Side-chain changes in a minibinder against a restriction-modification specificity protein

The surface covered by the binder lies mainly along a helical stretch of the target, where leucine, isoleucine and tyrosine side chains are interspersed with asparagines and charged residues. The target is a type I restriction modification DNA specificity domain-containing protein from Apilactobacillus kunkeei, and the sequence used may represent one domain of it. The binder has 70 residues and meets this surface chiefly through its second helix.

Target sequence: MTKLGELIELTNGRNSGRIKNDEGYAEYSTFDFKNDINMATDYTHNNDDSSFLTYTGQMLFSVVKGDATIVSEHNKGKIIKDFFIKVDVDTNKIYPWYLCYMINESEVVKREKYLNSKGVNVLRFTSSFFKDLNLNIPNMKEQIKIGDLYKYSTANQYLEKKLADNKKEIVKNYLLGL

Starting binder sequence: SEEAEELEELLKKAFEKLKESGFGNPDDLIEFLKIEAQYLQVELEETDEKIKKQLEKYHKDSGTHKGKKK

In silico complex, binder last:
């Protein structure tokens, strides 16, 4: 068991003070966050860390959901509010997609999320919550296998659903005379 | 740890079931999923384009010939 705070660095998203300087930029939304986990984007560490904008391959945690995502190319260049936590991963110690799997799907973390949320009206998963998680960290080969299975099975499920939705829409449009 | 051993054992059981269904090992399954994602993405783009063409025709024809022939 390894404490997650030893494997990552966390930076909260920006508070409201940058709104005046944000003209032309969309905000990174909870909808974007939910969709990005489906895109099989590779993690990227960006050394240009002064920005409050998303970049492709950036890992974020959600304060509201307690989940992890990796920002897709489609959602780059969006304002990161304090509903999200920027995550810098020590990739020598943990495979980023294995971390996403553990945060989003493992029974250990699901239990910790439940305990953190019990008896409260508003869900909040702070940087301290994530740093204090104790995770099983197998060897890197196993992490990559588990992480890639999660990555690609999640993407496949999403693509199958989107394709089914498109086929249904094509039929509806045909029936409507479009 | 005990949780690490439980996770590894669960994955072994899942992969043994996959091997029985013809995939062999985890690396074969990962490669299959990558290839399947590429195929699905192409189909998704093709169906998106069909929908786009349906909507473009509707916008050109709207207000005059809605739904009478097709």
């Amino acid at each position: 068991m390894t404490k997650l705070g030893e494997l990552i660095e966390l930076t909260n998203g920006r508070n409201s003070g940058r709104i005046k300087n944000d003209e032309g930029y969309a905000e990174y939304s909870t909808f974007d966050f939910k969709n990005d986990i489906n895109m099989a984007t590779d993690y990227t560490h960006n050394n240009d860390d002064s920005s409050f904008l998303t970049y492709t391959g950036q890992m974020l945690f959600s304060v509201v959901k307690g989940d992890a995502t990796i920002v897709s190319e489609h959602n780059k260049g969006k304002i990161i509010k304090d509903f999200f936590i920027k995550v810098d991963v020590d990739t020598n110690k943990i495979y980023p997609w294995y971390l996403c799997y553990m945060i989003n799907e493992s029974e250990v973390v699901k239990r910790e999320k439940y305990l953190n949320s019990k008896g409260v009206n508003v869900l909040r998963f702070t940087s301290s919550f994530f740093k204090d998680l104790n995770l099983n960290i197998p060897n890197m080969k196993e992490q990559i296998k588990i992480g890639d299975l999660y990555k690609y099975s999640t993407a496949n499920q999403y693509l199958e659903k989107k394709l089914a939705d498109n086929k249904k829409e094509i039929v509806k449009n045909y029936l409507l005379g479009l | 740890s005990e949780e690490a051993e439980e996770l590894e054992e669960l994955l072994k059981k899942a992969f043994e079931k996959l091997k029985e269904s013809g995939f062999g090992n985890p690396d074969d399954l990962i490669e299959f999923l990558k290839i399947e994602a590429q195929y699905l993405q192409v189909e998704l783009e093709e169906t998106d384009e069909k929908i786009k063409k349906q909507l473009e025709k509707y916008h050109k024809d709207s207000g005059t010939h809605k739904g009478k022939k097709k």

All structures and effects described here are computed predictions, unconfirmed by experiment. Each mutant is made from, and compared with, the best design so far, called the parent. Changes are always in the binder, and the starting sequence is the first parent.

1. The first mutant changes A to L at position 37 and K to P at position 70. A37, in the second helix, only grazes target N156 and L159, while K70, in the terminal loop, has no stable contact. Predicted binding is essentially unchanged, and the parent stays. L37 rests against target A155, N156 and L159, and binder L10 gains contact with target Y101, so there appears to be room for a larger residue but no evident reward.

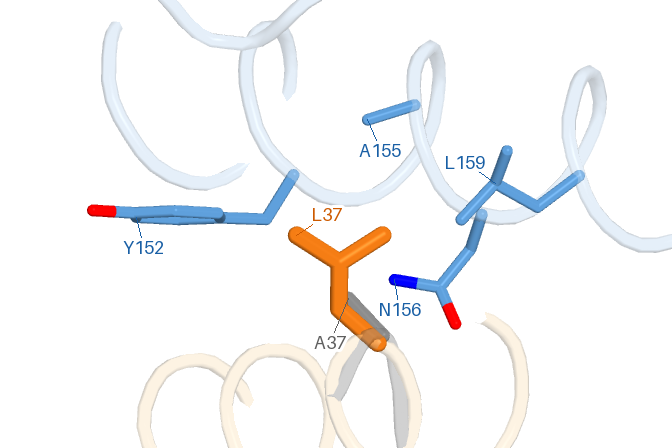
A to L at position 37 beside target Y152, A155, N156 and L159, with the old side chain in gray, the new one in orange and target residues in blue. Each close-up shows one of several predicted models, with close polar atoms joined by dashes; the text goes by what most predictions agree on, which may be fewer bonds.

2. L to P at position 7 is paired with D to S at position 48. L7, in the first helix, lies against target I146, and D48, in the second, hydrogen bonds to target N166. The pair is predicted to leave binding much as it is and is not kept. P7 meets target Y98, N136 and P138 instead, while S48 preserves the hydrogen bond. Proline usually disturbs helices, so its tolerance suggests that this part of the first helix contributes little.

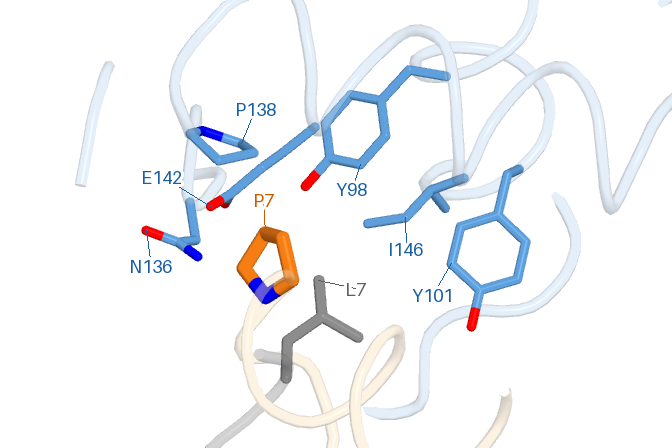
L to P at position 7, with target Y98, Y101, N136, P138, E142 and I146.

3. The change L to A at position 40 shortens a second-helix residue that sits against target L159 and E160. It is predicted to impair binding, and the leucine is retained. A40 scarcely reaches either residue, and the contacts of binder E36 with target N156 and binder T47 with target L163 also lapse. A methyl group is probably too small to cover this patch.

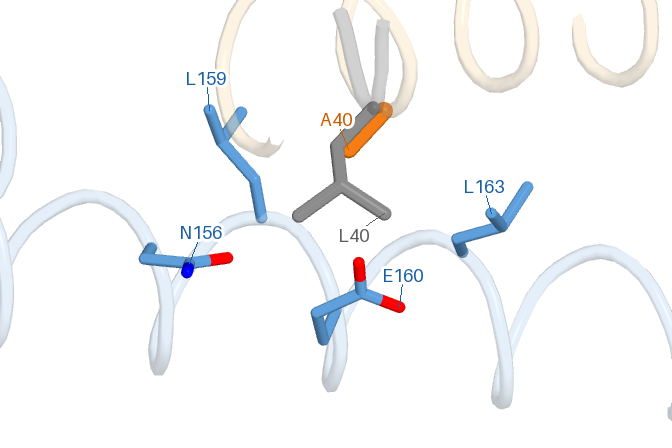
L to A at position 40, with target N156, L159, E160 and L163.

4. The same contact with target L159 and E160 is altered by L to M at position 40. Here the prediction shows no appreciable difference, so the parent stands. M40 keeps both partners and adds target N156 and L163, while binder E43 forms a salt bridge with target K167. The long, flexible methionine seems to supply the coverage that alanine lacks.

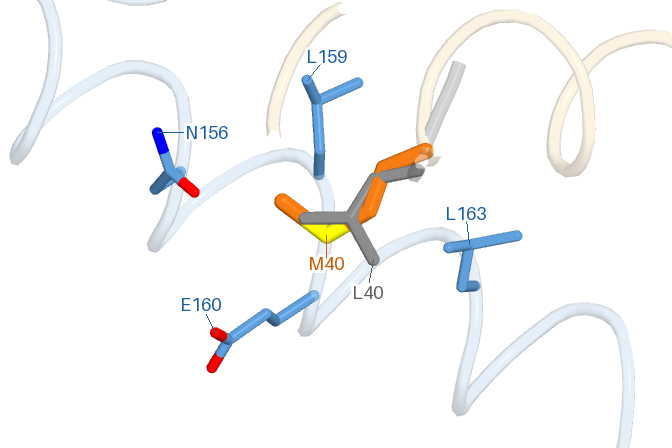
L to M at position 40, with target N156, L159, E160 and L163.

5. This mutant combines E to H at position 43 with I to F at position 51, both in the second helix. E43 touches target L163, and I51 nestles among target N166, E169 and I170. The combination is predicted to impair binding severely and is discarded. The binder can no longer be placed reliably, so its new contacts are unknown. A rigid ring may not fit where isoleucine does, but the histidine could also be responsible.

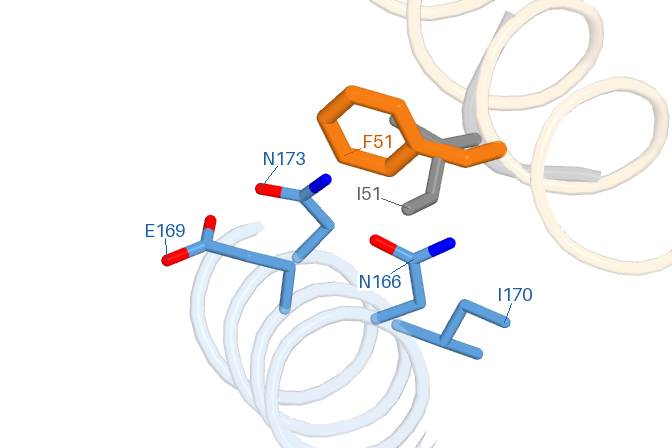
I to F at position 51, with target N166, E169, I170 and N173.

6. Near the start of the second helix, I to L at position 30 replaces a residue lying against target D148, L149 and Y152. This change is predicted to improve binding greatly, and the mutant becomes the parent. L30 contacts target D148 and Y152, binder E36 gains a hydrogen bond to target N156, and binder L11 leaves target I146. These contacts do not explain so large a gain. Leucine branches farther from the backbone and favors helices more than isoleucine does, which may let the helix seat better.

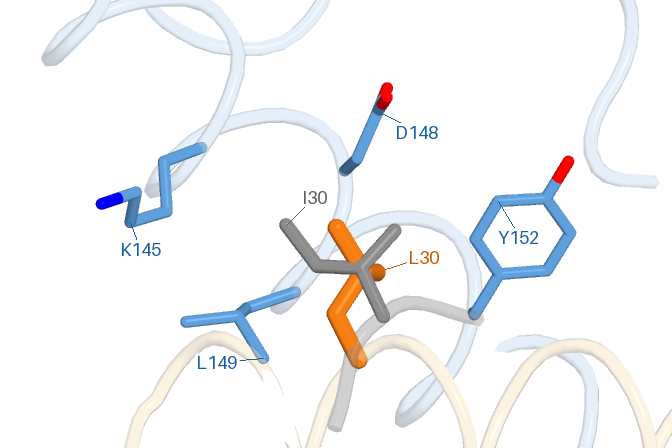
I to L at position 30, with target K145, D148, L149 and Y152.

7. L to F at position 44 accompanies K to L at position 50. In the parent, these second-helix residues touch target K162 and I170, respectively. Together the changes are predicted to impair binding sharply, and neither is carried forward. Both contacts survive, and F44 also reaches target N166, so the cause is not apparent. Crowding by the ring and loss of the lysine's charge are both possible.

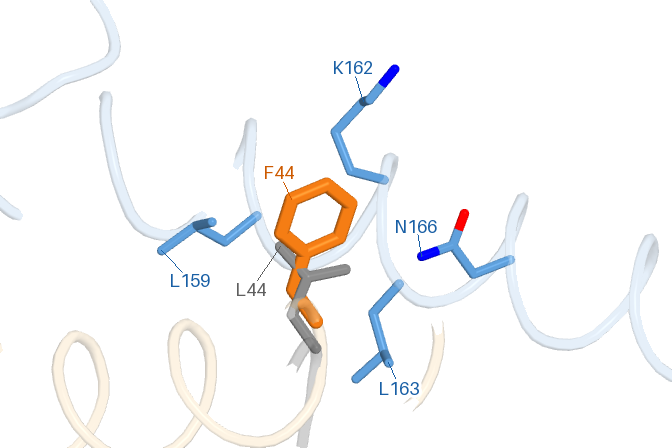
L to F at position 44, with target L159, K162, L163 and N166.

8. The next mutant carries E to A at position 36 and L to K at position 40. E36 hydrogen bonds to target N156 and lies near the similarly charged E160, while L40 covers target N156, L159 and E160. Computed binding stays about level, leaving the parent in place. A36 makes little contact, but K40 takes over the hydrogen bond, lies along L159 and forms a salt bridge with E160. Its hydrocarbon stem may stand in for leucine while its charged tip offsets what is lost at position 36.

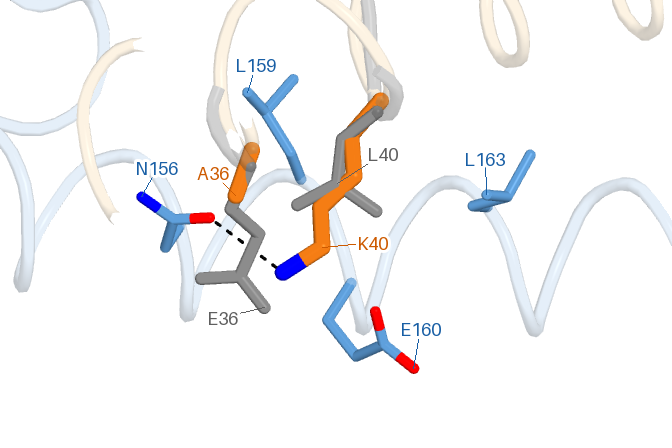
L to K at position 40 and E to A at position 36, with target N156, L159, E160 and L163.

9. E to R at position 36 is joined by E to R at position 43. E36 bonds to target N156 close to E160, and E43 leans on target L163. The mutant is predicted to improve binding and becomes the parent. R36 keeps the hydrogen bond to N156 and forms a salt bridge with E160, which binder L40 no longer touches, while R43 remains on L163. Turning repulsion into attraction is a plausible explanation, although neither arginine is tested alone.

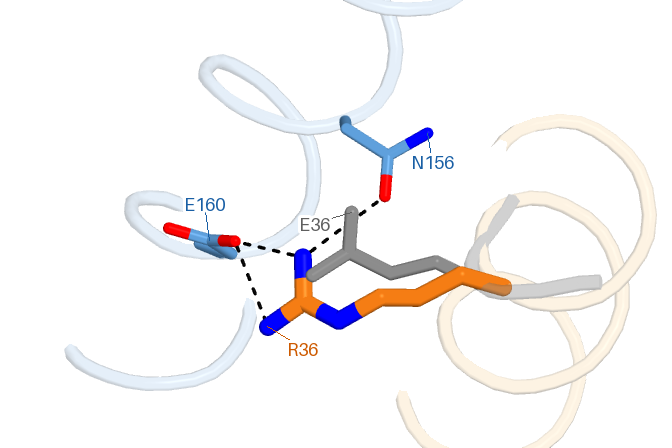
E to R at position 36, with target N156 and E160.

10. Late in the second helix, Y to L at position 58 replaces a residue that touches target L178 in the starting design but has no persistent partner in the current parent. The predicted effect on binding is negligible, and tyrosine stays. L58 settles against target N173 and L176, contacts that may be too peripheral to matter.

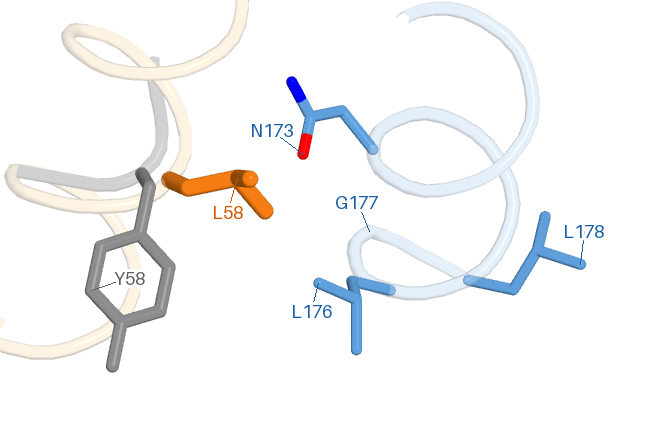
Y to L at position 58, with target N173, L176, G177 and L178.

11. This mutant has K to F at position 50 and L to Y at position 55. K50 rests on target I170, whereas L55, also in the second helix, makes no lasting contact. Binding is predicted neither to improve nor to weaken appreciably, and the parent remains. F50 still touches I170, and Y55 finds no regular partner. The charge at position 50 therefore seems dispensable, at least in this pairing.

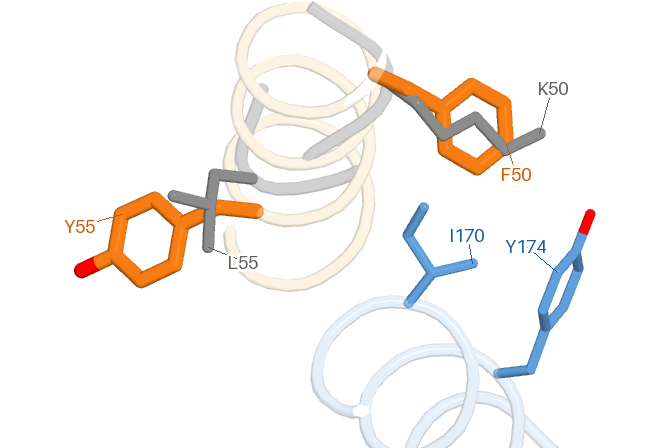
K to F at position 50 and L to Y at position 55, with target I170 and Y174.

12. K to R at position 68 affects a terminal loop residue with no settled contact. Modelled binding holds steady, and the change is not adopted. R68 likewise fails to engage the target, as might be expected when one positive side chain replaces another outside the interface.

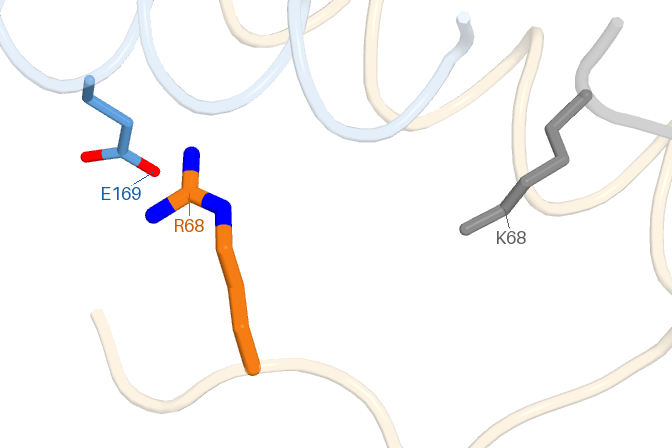
K to R at position 68, with the old binder laid onto the new pose and target E169 drawn.

13. L to Y at position 55 now comes with H to D at position 65, in the loop. Neither original residue engages the target consistently. The outcome is a predicted tie with the parent, which is retained. Y55 here hydrogen bonds to target E169 and touches N173, while D65 remains free. An exposed hydrogen bond may gain little because it replaces bonds to water.

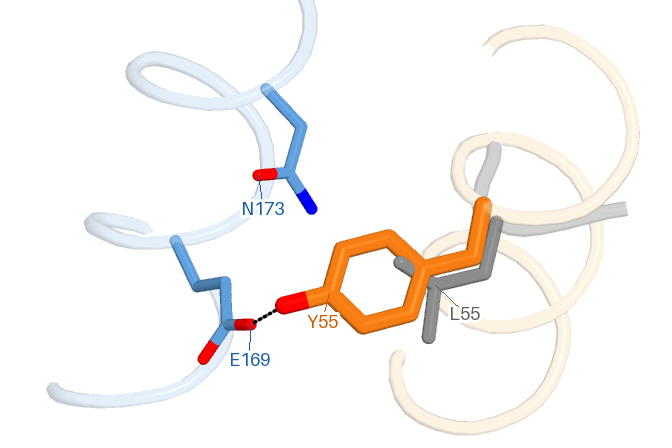
L to Y at position 55, with target E169 and N173.

14. The changes are L to Y at position 40 and L to M at position 44. L40 contacts target N156 and L159, and L44 contacts target K162. This pair is predicted to impair binding, so both leucines stay. Y40 spreads over target L159, E160 and L163, and M44 touches L159 and K162, with a backbone hydrogen bond to N166. Binder R36, however, loses its contact and salt bridge with E160. The tyrosine may displace the arginine, though a cost from methionine cannot be excluded.

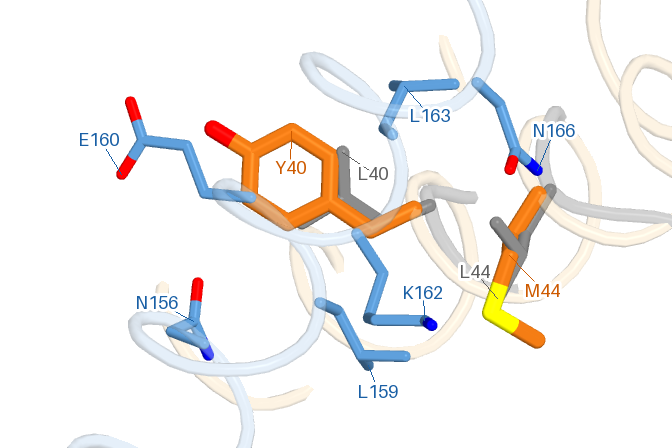
L to Y at position 40 and L to M at position 44, with target N156, L159, E160, K162, L163 and N166.

15. H to D at position 65 is made alone, at a loop residue without a stable target partner. No real shift in binding is predicted, and histidine is kept. D65 also stays clear of the target, which probably explains why the added negative charge matters so little.

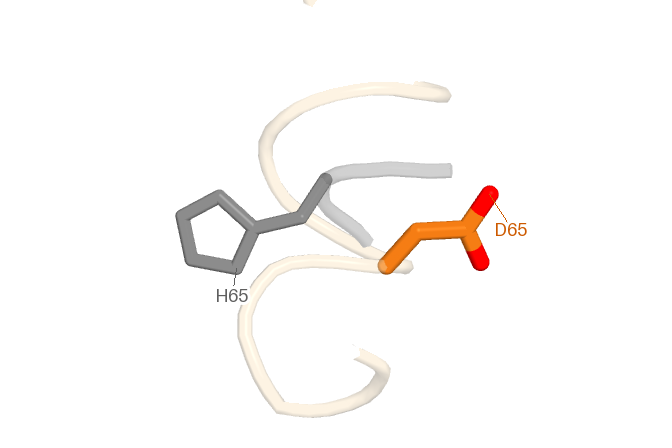
H to D at position 65, with the old binder laid onto the new pose and no target residue near enough to draw.

16. L to P at position 33 is combined with R to L at position 36. L33 lies against target S153 and N156, with a backbone hydrogen bond to the latter, and R36 bonds to target N156 and E160. The changes are predicted to impair binding heavily and are dropped. P33 retains only the backbone bond, L36 merely touches N156, and binder L30 loses target Y152. Proline may distort the main binding helix, and leucine cannot form a salt bridge, but the two costs cannot be separated.

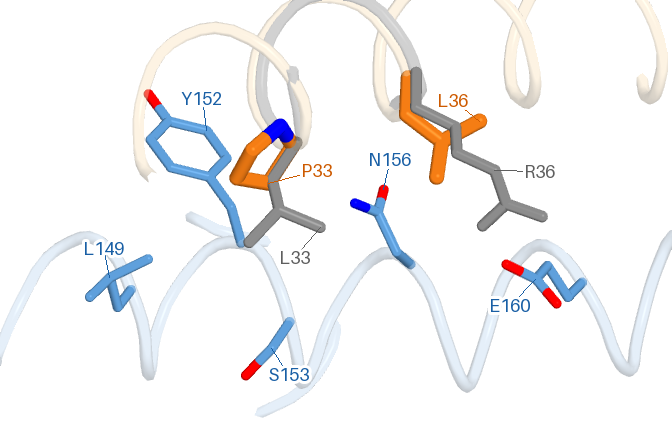
L to P at position 33 and R to L at position 36, with target L149, Y152, S153, N156 and E160.

17. Within the second helix, F to Y at position 32 accompanies R to K at position 36. F32 has no regular contact, while R36 links target N156 and E160. Predicted binding is comparable to that of the parent, which stands. Y32 remains unengaged, and K36 keeps the salt bridge and touches N156 without hydrogen bonding to it. Positive charge may thus matter more here than arginine's particular shape.

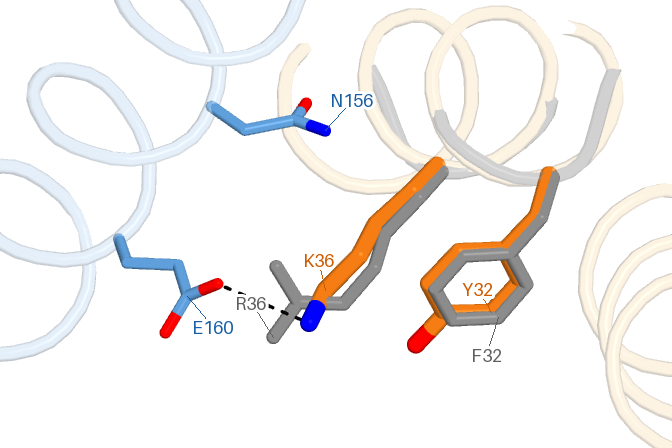
R to K at position 36 and F to Y at position 32, with target N156 and E160.

18. L to Y at position 55 is made by itself, replacing a leucine that does not reliably reach the target. It is predicted to leave binding about the same and is not retained. Y55 hydrogen bonds to target E169, as in mutant 13, supporting the inference that this bond adds little.

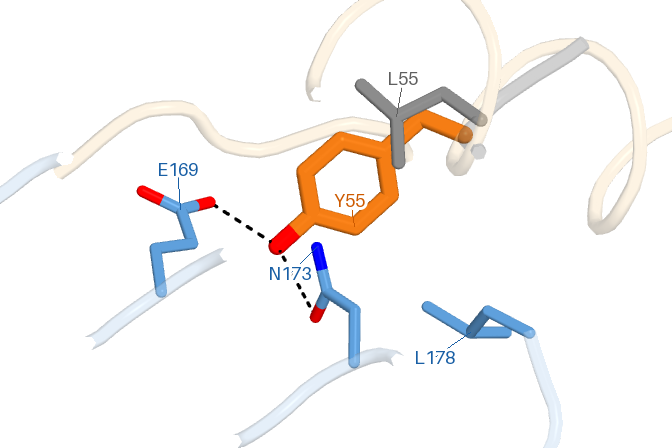
L to Y at position 55, with target E169, N173 and L178.

The best design is mutant 9, which carries I to L at position 30 and E to R at positions 36 and 43. Together these changes are predicted to improve binding greatly over the start, and the interface is modelled with confidence.

Final binder sequence: SEEAEELEELLKKAFEKLKESGFGNPDDLLEFLKIRAQYLQVRLEETDEKIKKQLEKYHKDSGTHKGKKK

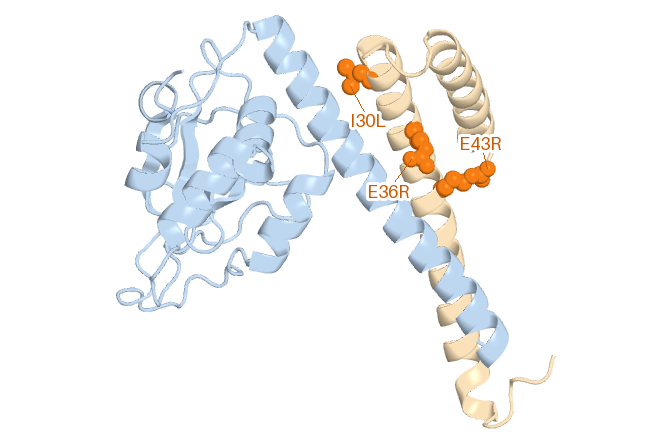
The whole final complex, with the target in pale blue, the binder in pale orange and side chains that differ from the start as orange spheres.

For this target, the predictions favor an unbroken binder helix running along target residues K145 to N173. At one end, binder P26, L29, L30, L33 and K34 cover the region from target K145 to N156, and leucine in place of isoleucine at position 30 is the clearest single gain. At the other, binder T47, D48, K50, I51 and Q54 surround target I170 or hydrogen bond to N166 and N173. This region appears to suit aliphatic packing flanked by polar groups, although T47 and Q54 are never varied.

In the middle, the predictions favor a long, positive side chain at position 36 facing target E160, seen here alongside arginine at position 43 on target L163. Position 40 appears to need a sizeable nonaromatic side chain over target L159, with leucine or methionine serving, and leucine remains the supported choice at position 44.

The predictions disfavor alanine at position 40. They also caution against aromatic rings at positions 40, 44 and 51 and proline at position 33, although each of these is seen only with a second change. Changes in the terminal loop and added contacts at positions 37, 55 and 58 bring no predicted benefit, so a new contact alone is weak evidence of a better design.